Biochemist: The target is a PqqD family protein from Roseobacteraceae, with this sequence: MARLLRQNEWLDVRQLEGQIFLIDEEGGRIHHLNETASALWRLLDTPATRKEVVAEFRFLFPEEDPVRLKSAIKGLLRDLVETGILKKSERQPPD

The starting nanobody, numbered sequentially along its chain, is: QVQLVESGGGSAQPGGSLRLSCAVSGSDFRNYAMGWFRQAPGKQRELVARITSPSGSINYADSVKGRFTISRDNGWNTVYLQSNSLKPEDSAVYYCNVLVFDPSRPSLDEYWGQGTQVTVSS

In silico complex, binder last:
């Protein structure tokens, strides 16, 4: 079962001059998102699997080499999960 | 550097129409995914429509399908949103959005216009 990627809802969101800052008060950390991370953060307003995110990028950028695109997106998402900005969860069916 | 300027907002009656425009400058238009988002007071900004360059593939939010049409002008780097059959629920600030992707860095850059108000009387 593919796991969903989602915004870490425990982070407090602040925006300043178009830049996103994520505050983890319990962990004592502030994440300053660069433009790339900010764009990915916004794209995950609706949770999605990695496969679904790659598919969205293939739709958005159909002229890009699909192998390079997939590799780039996987790397960017992995970095955001490892830093705690995004998290993985189980897909739950709607009732 | 990329600059976006929206125009065409205003007031409309229910069932009416408005045409929004976004002039894009400062980069090669062919490598952009472009779109319109909207945000009503107290609500999250939501996608309305996207059009890709150069293929011209289009995606709409379910709430506007059949009523709104996104298009572009190949010669002038302008994106349009023709908004027909307007409802009070469509009242919001509408933002032009451009995404630029570079898989070699990798990077995804996102640009926004200043917004243009659409108000549909109830």
């Amino acid at each position: 079962m593919a796991r969903l990627l989602r915004q870490n809802e425990w982070l407090d969101v602040r925006q300043l001059e178009g830049q996103i800052f994520l505050i983890d008060e319990e962990g004592g950390r502030i994440h300053h998102l660069n433009e790339t991370a900010s764009a990915l953060w916004r794209l995950l307003d609706t949770p999605a699997t990695r496969k679904e995110v790659v598919a969205e990028f293939r739709f958005l950028f159909p002229e890009e080499d699909p192998v390079r695109l997939k590799s780039a997106i996987k790397g960017l998402l992995r970095d955001l999960v490892e830093t705690g900005i995004l998290k993985k969860s189980e897909r739950q069916p709607p009732d | 550097q990329v600059q976006l300027v929206e125009s065409g907002g205003g007031s409309a009656q229910p069932g009416g129409s408005l045409r929004l425009s976004c002039a894009v400058s400062g980069s090669d238009f062919r490598n952009y995914a472009m779109g319109w988002f909207r945000q009503a007071p107290g609500k999250q900004r939501e996608l309305v429509a996207r059009i890709t360059s150069p293929s011209g593939s289009i995606n709409y939010a379910d709430s506007v399908k059949g009523r709104f049409t996104i298009s572009r002008d190949n010669g002038w780097n302008t994106v349009y949103l023709q908004s027909n059959s307007l409802k009070p629920e469509d009242s919001a600030v509408y933002y032009c959005n451009v995404l630029v992707f570079d898989p070699s860095r990798p990077s995804l850059d996102e640009y926004w216009g200043q917004g243009t108000q659409v108000t549909v009387s109830s």

Structural biologist: Every structure and binding outcome here is computed rather than measured, so any of them may be mistaken.

Biochemist: Take histidine in place of Pro103 and aspartate in place of Leu108, both in the binder's CDR3. Where does that design stand against the start?

Structural biologist: Far behind in predicted binding, with no reliable pose. Pro103 rests against the target's Glu64 and Arg68, while Leu108 sits among its Thr36, Ala39, Leu40, Phe57 and Phe61. Burying a charge in that greasy patch is probably costly, though the edits aren't separated. The start remains our working design.

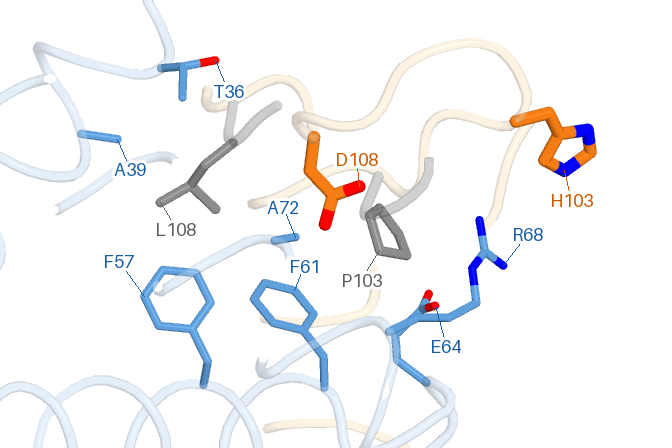
Aspartate at 108 and histidine at 103, overlaid on the earlier pose near Thr36, Phe57 and Arg68, with old side chains gray, new ones orange and target residues blue. Each close-up shows one of several predicted models, with close polar atoms joined by dashes; some don't hold up in repeat predictions, and the text doesn't count them.

Biochemist: Suppose I'm ordering a design with lysine in place of Arg50 in CDR2, plus arginine in place of Pro106 and alanine in place of Ser107 in CDR3. Better or worse?

Structural biologist: Much worse, by prediction, and no dependable complex emerges. Arg50 forms a salt bridge with the target's Glu56, Pro106 lies against its Ala72 and Leu76, and Ser107 grazes its Thr36. A long, charged arginine may fit poorly on proline's nonpolar seat, but any of these edits could contribute.

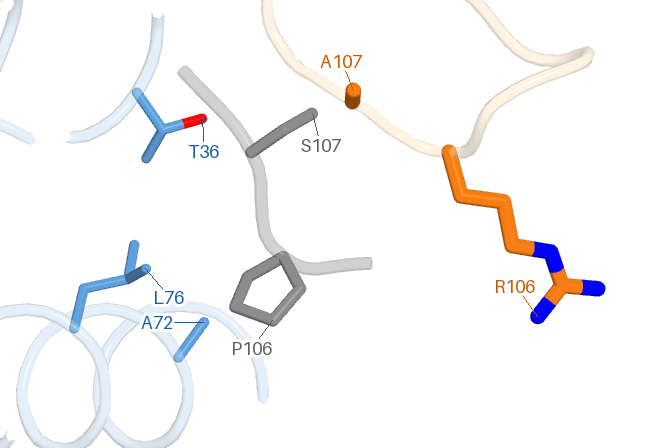
Arginine at 106 and alanine at 107, overlaid on the earlier pose beside the target's Thr36, Ala72 and Leu76.

Biochemist: Is weaker binding predicted with proline in place of Ile58, threonine in place of Ser104 and isoleucine in place of Leu108?

Structural biologist: No, better binding is predicted, and this becomes the working design. Ile108 keeps the backbone hydrogen bonds to the target's Thr36 and stays in the hydrophobic patch, exchanging Phe61 for Ile73. Neither Pro58, in CDR2, nor Thr104, in CDR3, touches the target consistently. The branched isoleucine may fit better, but it can't take sole credit. The gain comes despite the binder's Arg45 approaching the target's like-charged Arg42.

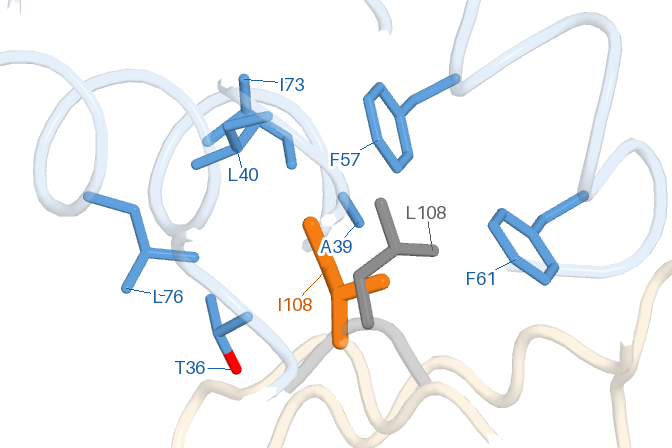
Isoleucine in place of Leu108, among the target's Thr36, Leu40, Phe57, Phe61 and Ile73.

Biochemist: Does glycine in place of Glu110, in CDR3, outperform the working design?

Structural biologist: No, it is predicted to underperform badly, and its placement becomes uncertain. Glu110 makes a salt bridge with the target's Arg42. Glycine removes that charge and makes the backbone more flexible, and either effect could matter.

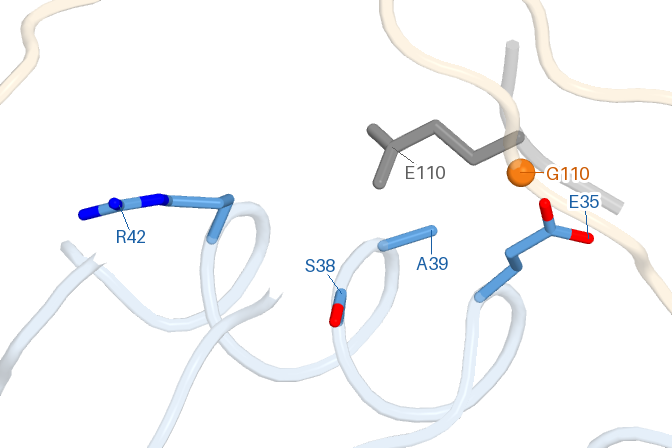
Glycine in place of Glu110, near the target's Glu35, Ala39 and Arg42.

Biochemist: Is predicted binding tighter or looser with glycine in place of Leu99, also in CDR3?

Structural biologist: Far looser in the model, without a trustworthy pose. Leu99 only brushes the target's Ala39, Leu60 and Phe61, so direct contacts hardly explain a loss this large. Its bulk may support the loop or shield the neighbouring hydrophobic surface from water.

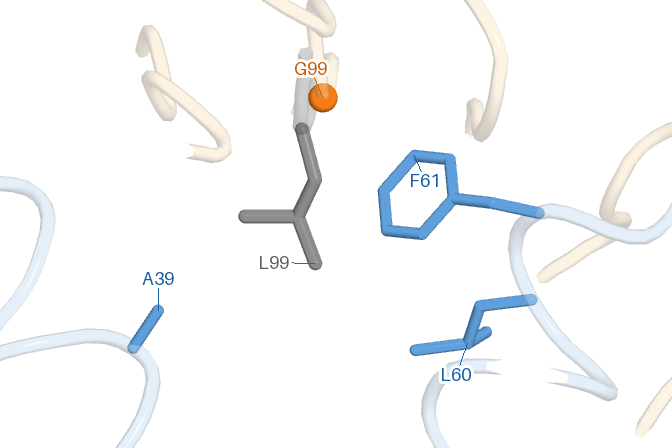
Glycine in place of Leu99, overlaid on the earlier pose by the target's Ala39, Leu60 and Phe61.

Biochemist: Where does lysine in place of Arg50 stand on its own?

Structural biologist: Far behind the working design, as computed, with no settled binding mode. At this stage Arg50 leans on the target's Leu60. Lysine keeps the positive charge but lacks arginine's broad, flat tip, so charge alone seems insufficient in these surroundings.

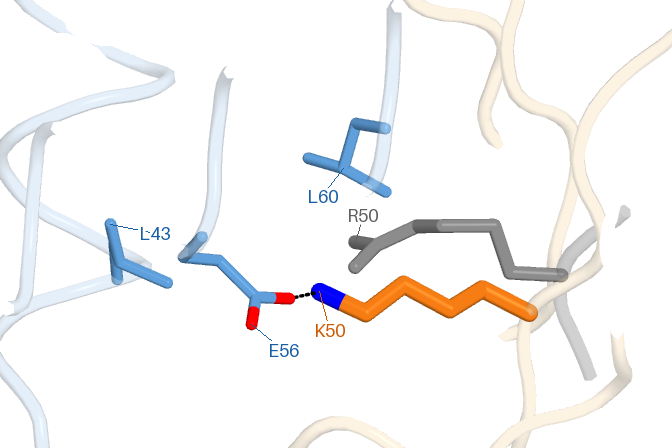
Lysine in place of Arg50, near the target's Leu43, Glu56 and Leu60.

Biochemist: If I order alanine in place of Pro103, is binding expected to be better or worse?

Structural biologist: Better, the prediction says, so we carry it forward. Alanine keeps proline's contact with the target's Arg68 and gives up Glu64. Meanwhile the binder's Leu99 settles against the target's Phe61, its Phe101 trades Ala72 for Phe57, and its Arg45 no longer crowds Arg42. Removing the rigid ring may let CDR3 seat itself more comfortably.

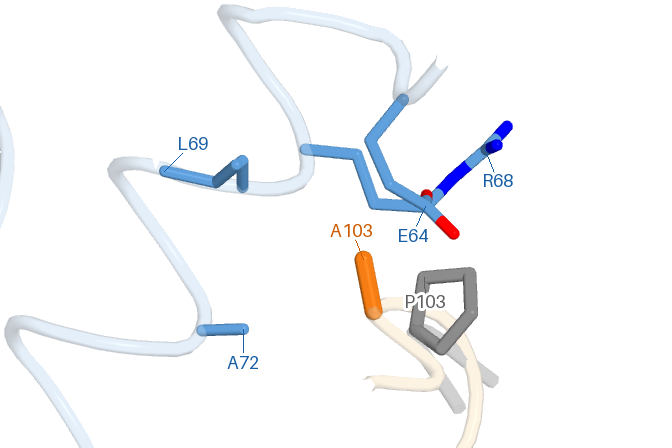
Alanine in place of Pro103, beside the target's Glu64, Arg68, Leu69 and Ala72.

Biochemist: Is weaker binding expected from asparagine in place of Asp109, in CDR3?

Structural biologist: No, stronger binding is expected, and this is our new working design. Asp109 puts a negative charge close to the target's Glu35. Asparagine is about the same size but neutral, and its amide can donate a hydrogen bond, which it makes to Glu35. Turning repulsion into attraction probably explains the gain.

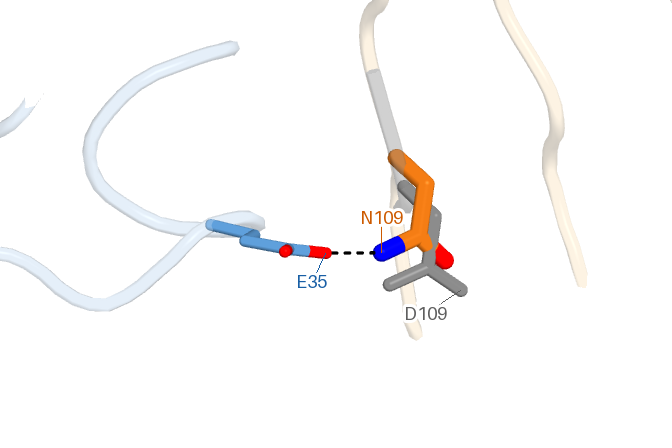
Asparagine in place of Asp109, next to the target's Glu35.

Biochemist: Consider isoleucine in place of Thr52 and valine in place of Pro54 in CDR2, with proline in place of Val100 in CDR3. Does that outperform the working design?

Structural biologist: No, it falls far short in the prediction and finds no convincing pose. Thr52 contacts the target's Phe59 and Leu60, Pro54 meets its Glu63, and Val100 skims its Phe61. Removing one proline and adding another could reshape both loops, but I can't single out a cause.

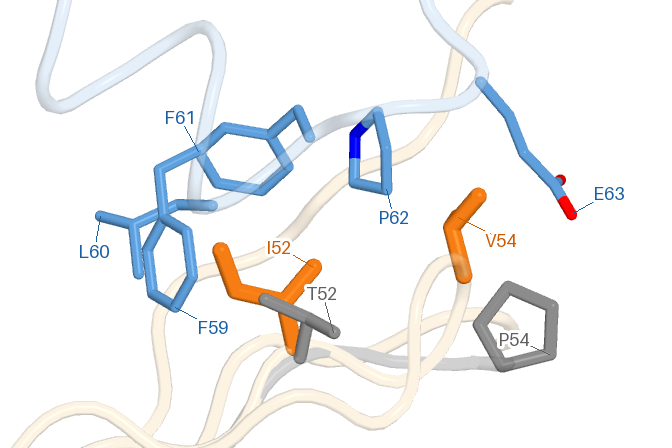
Isoleucine at 52 and valine at 54, overlaid on the earlier pose along the target's Phe59 to Glu63.

Biochemist: Is modelled binding tighter or looser with arginine in place of Pro54, tyrosine in place of Phe101 and valine in place of Glu110?

Structural biologist: Predicted to be much looser, with no reliable placement. Phe101, in CDR3, nestles among the target's Phe57, Phe61, Glu64, Leu69 and Ile73, a mostly nonpolar pocket where a hydroxyl may be unwelcome. Valine cannot form the salt bridge to Arg42, and arginine changes the residue facing Glu63. Their shares of the loss are unknown.

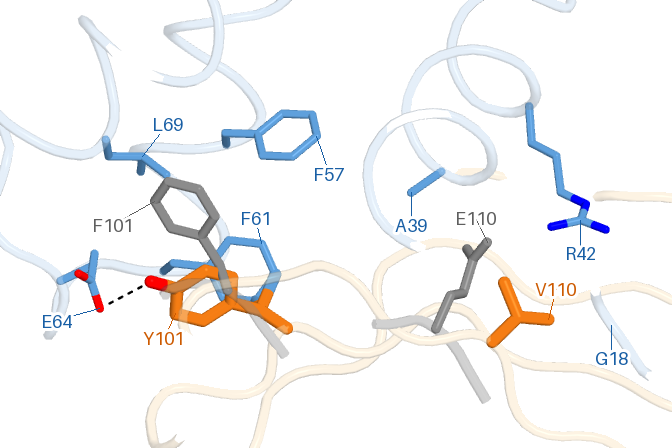
Tyrosine at 101 and valine at 110, with the target's Arg42, Phe57, Phe61 and Leu69.

Biochemist: How does leucine in place of Phe101 rank against the working design?

Structural biologist: Far behind in modelled binding. Leucine still reaches the target's Phe61 and Leu69 but loses Phe57, Glu64 and Ile73, and the binder's Ser57 comes off the target's Phe59. Being hydrophobic is apparently not enough here: the pocket seems to need the ring's size and shape.

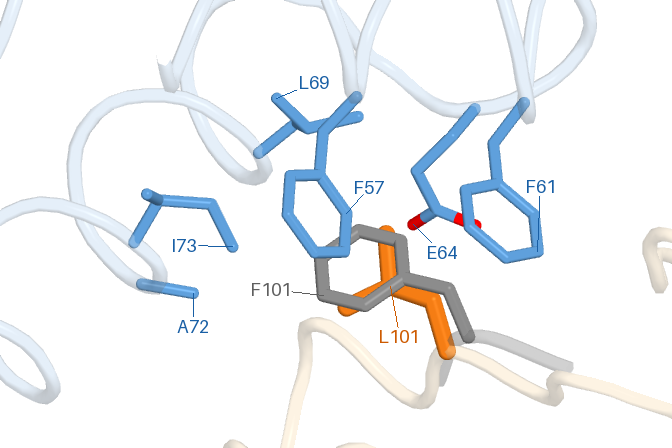
Leucine in place of Phe101, among the target's Phe57, Phe61, Leu69 and Ile73.

Biochemist: Say I order asparagine in place of Ile108. Does predicted binding improve or drop?

Structural biologist: It is predicted to drop sharply, leaving the pose unresolved. Ile108 fills the space by the target's Thr36, Ala39, Leu40 and Phe57. Asparagine is of similar size but polar, and would probably shed water there without finding good partners. That agrees with the earlier design carrying aspartate here.

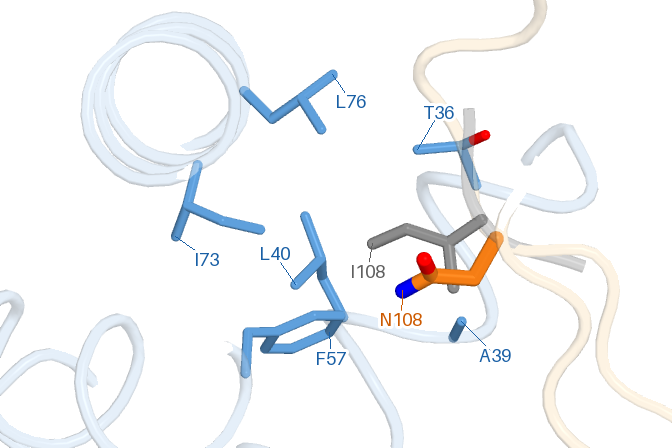
Asparagine in place of Ile108, overlaid on the earlier pose near the target's Thr36, Ala39, Leu40 and Phe57.

Biochemist: Is weaker binding predicted with phenylalanine in place of Tyr32, in CDR1?

Structural biologist: No, comparable binding is predicted, and we keep tyrosine. Either ring only just reaches the target's Phe61, so the hydroxyl seems to matter little. The binder's Ala33 loses its contact with Phe61, at no evident cost.

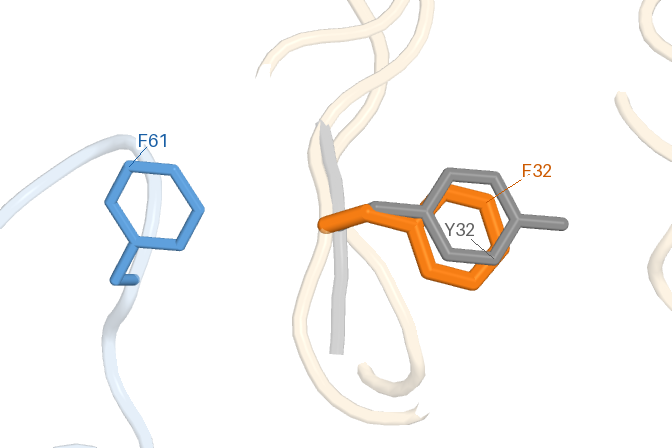
Phenylalanine in place of Tyr32, beside the target's Phe61.

Biochemist: Does combining isoleucine in place of Pro54, threonine in place of Ser55 and leucine in place of Phe101 outperform the working design?

Structural biologist: No, its computed binding is far poorer, with no dependable pose. Pro54 lies on the target's Glu63, and Ser55 grazes its Pro62. Leucine at 101 is very costly by itself, so it could account for this, and the CDR2 edits evidently don't rescue it.

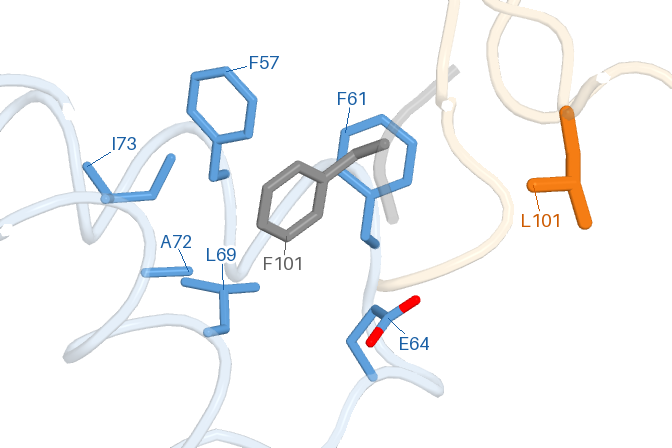
Leucine in place of Phe101, overlaid on the earlier pose among the target's Phe57, Phe61, Leu69 and Ile73.

Biochemist: Is a design with tyrosine in place of Thr52 and serine in place of Asn109 expected to be a tighter or a looser binder?

Structural biologist: Looser, by prediction. Tyrosine touches the target's Phe59 and Leu60, just as threonine does, while the shorter serine loses the hydrogen bond to Glu35. The binder's Glu110 gains a backbone hydrogen bond to Glu35, but its Ala33, Asn59 and Leu99 lose contacts with target phenylalanines. Either edit could be responsible.

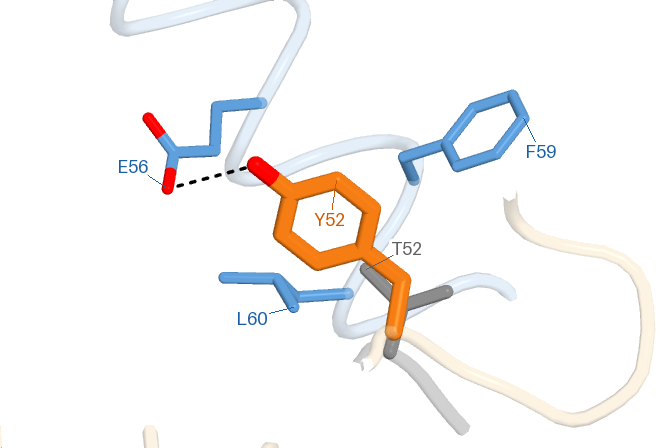
Tyrosine in place of Thr52 near the target's Glu56, Phe59 and Leu60, with the old binder overlaid on the new pose.

Biochemist: Where do glycine in place of Ser57, in CDR2, and phenylalanine in place of Ile108 leave us?

Structural biologist: Far behind the working design in predicted binding. Phe108 adds contacts with the target's Phe61 and Ile73, but the binder shifts, and its Arg50 loses both Leu60 and the salt bridge it now has with Glu56. Glycine also gives up serine's contact with the target's Phe59. The larger ring may wedge the binder out of position, though the glycine could share the blame.

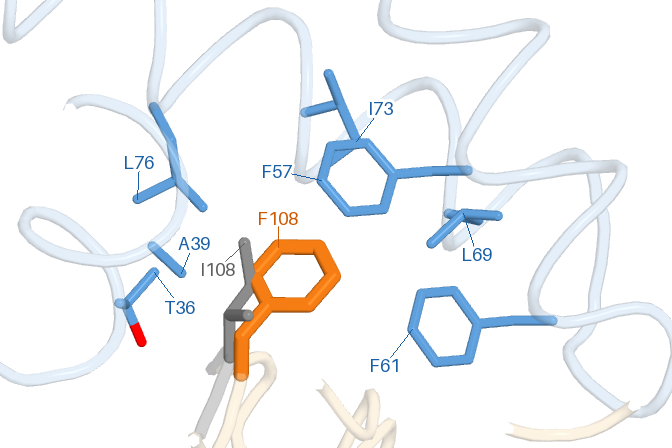
Phenylalanine in place of Ile108, among the target's Thr36, Phe57, Phe61 and Ile73.

Biochemist: And if I order lysine in place of Arg50 together with glycine in place of Thr52, is computed binding better or worse?

Structural biologist: Much better, by prediction, making this the working design. Lysine keeps the salt bridge to the target's Glu56 and the contact with Leu60, and adds Phe59. Glycine scarcely touches Phe59 and Leu60, but the binder's neighbouring Ser53 gains a backbone-to-backbone hydrogen bond with Leu60. Removing threonine's side chain may let CDR2 draw closer and make room for lysine. Lysine alone fared poorly in an earlier background, and glycine is never tested alone, so the credit belongs to the pair.

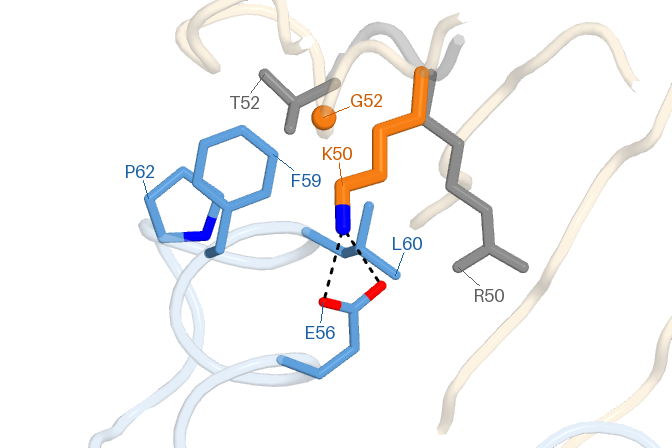
Lysine at 50 and glycine at 52, by the target's Glu56, Phe59, Leu60 and Pro62.

Biochemist: Which design is best overall?

Structural biologist: That one, predicted to bind far better than the start, with a confidently modelled interface. It carries the edits to Lys50, Gly52, Pro58, Ala103, Thr104, Ile108 and Asn109, and reads: QVQLVESGGGSAQPGGSLRLSCAVSGSDFRNYAMGWFRQAPGKQRELVAKIGSPSGSPNYADSVKGRFTISRDNGWNTVYLQSNSLKPEDSAVYYCNVLVFDATRPSINEYWGQGTQVTVSS

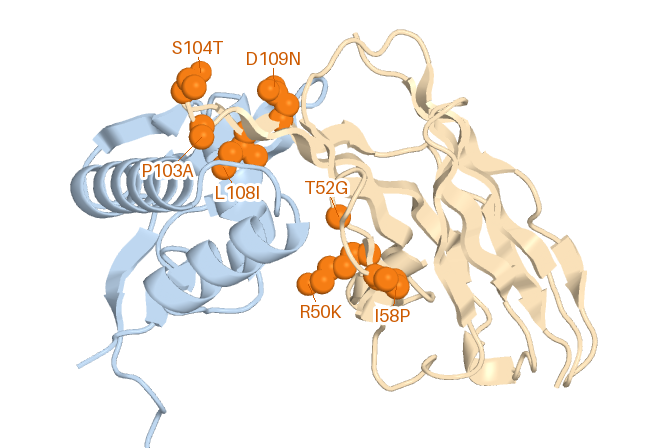
The whole final complex, with the target pale blue, the binder pale orange and side chains that differ from the start as orange spheres.

Biochemist: So what does this target want from a binder?

Structural biologist: The predictions favor a CDR3 that fills the hydrophobic surface around the target's Leu40, Phe57, Phe61, Leu69 and Ile73. That means phenylalanine at binder position 101, leucine at 99, and isoleucine at 108, whose backbone bonds to the target's Thr36. Alanine is preferred to proline at 103, and Pro106 stays against the target's Ala72 and Leu76.

Around that core, they favor matched polar partners: binder Asn109 for target Glu35, Glu110 for Arg42, and Lys50 for Glu56, with the lysine accompanied by Gly52 so that CDR2 can lie along the target's Phe59 and Leu60.

They disfavor smaller side chains at 99 and 101, polar ones at 108, a negative charge facing Glu35, and losing the acid at 110. Extra bulk at 52 or 108 also looks unpromising, although it appears only alongside other edits.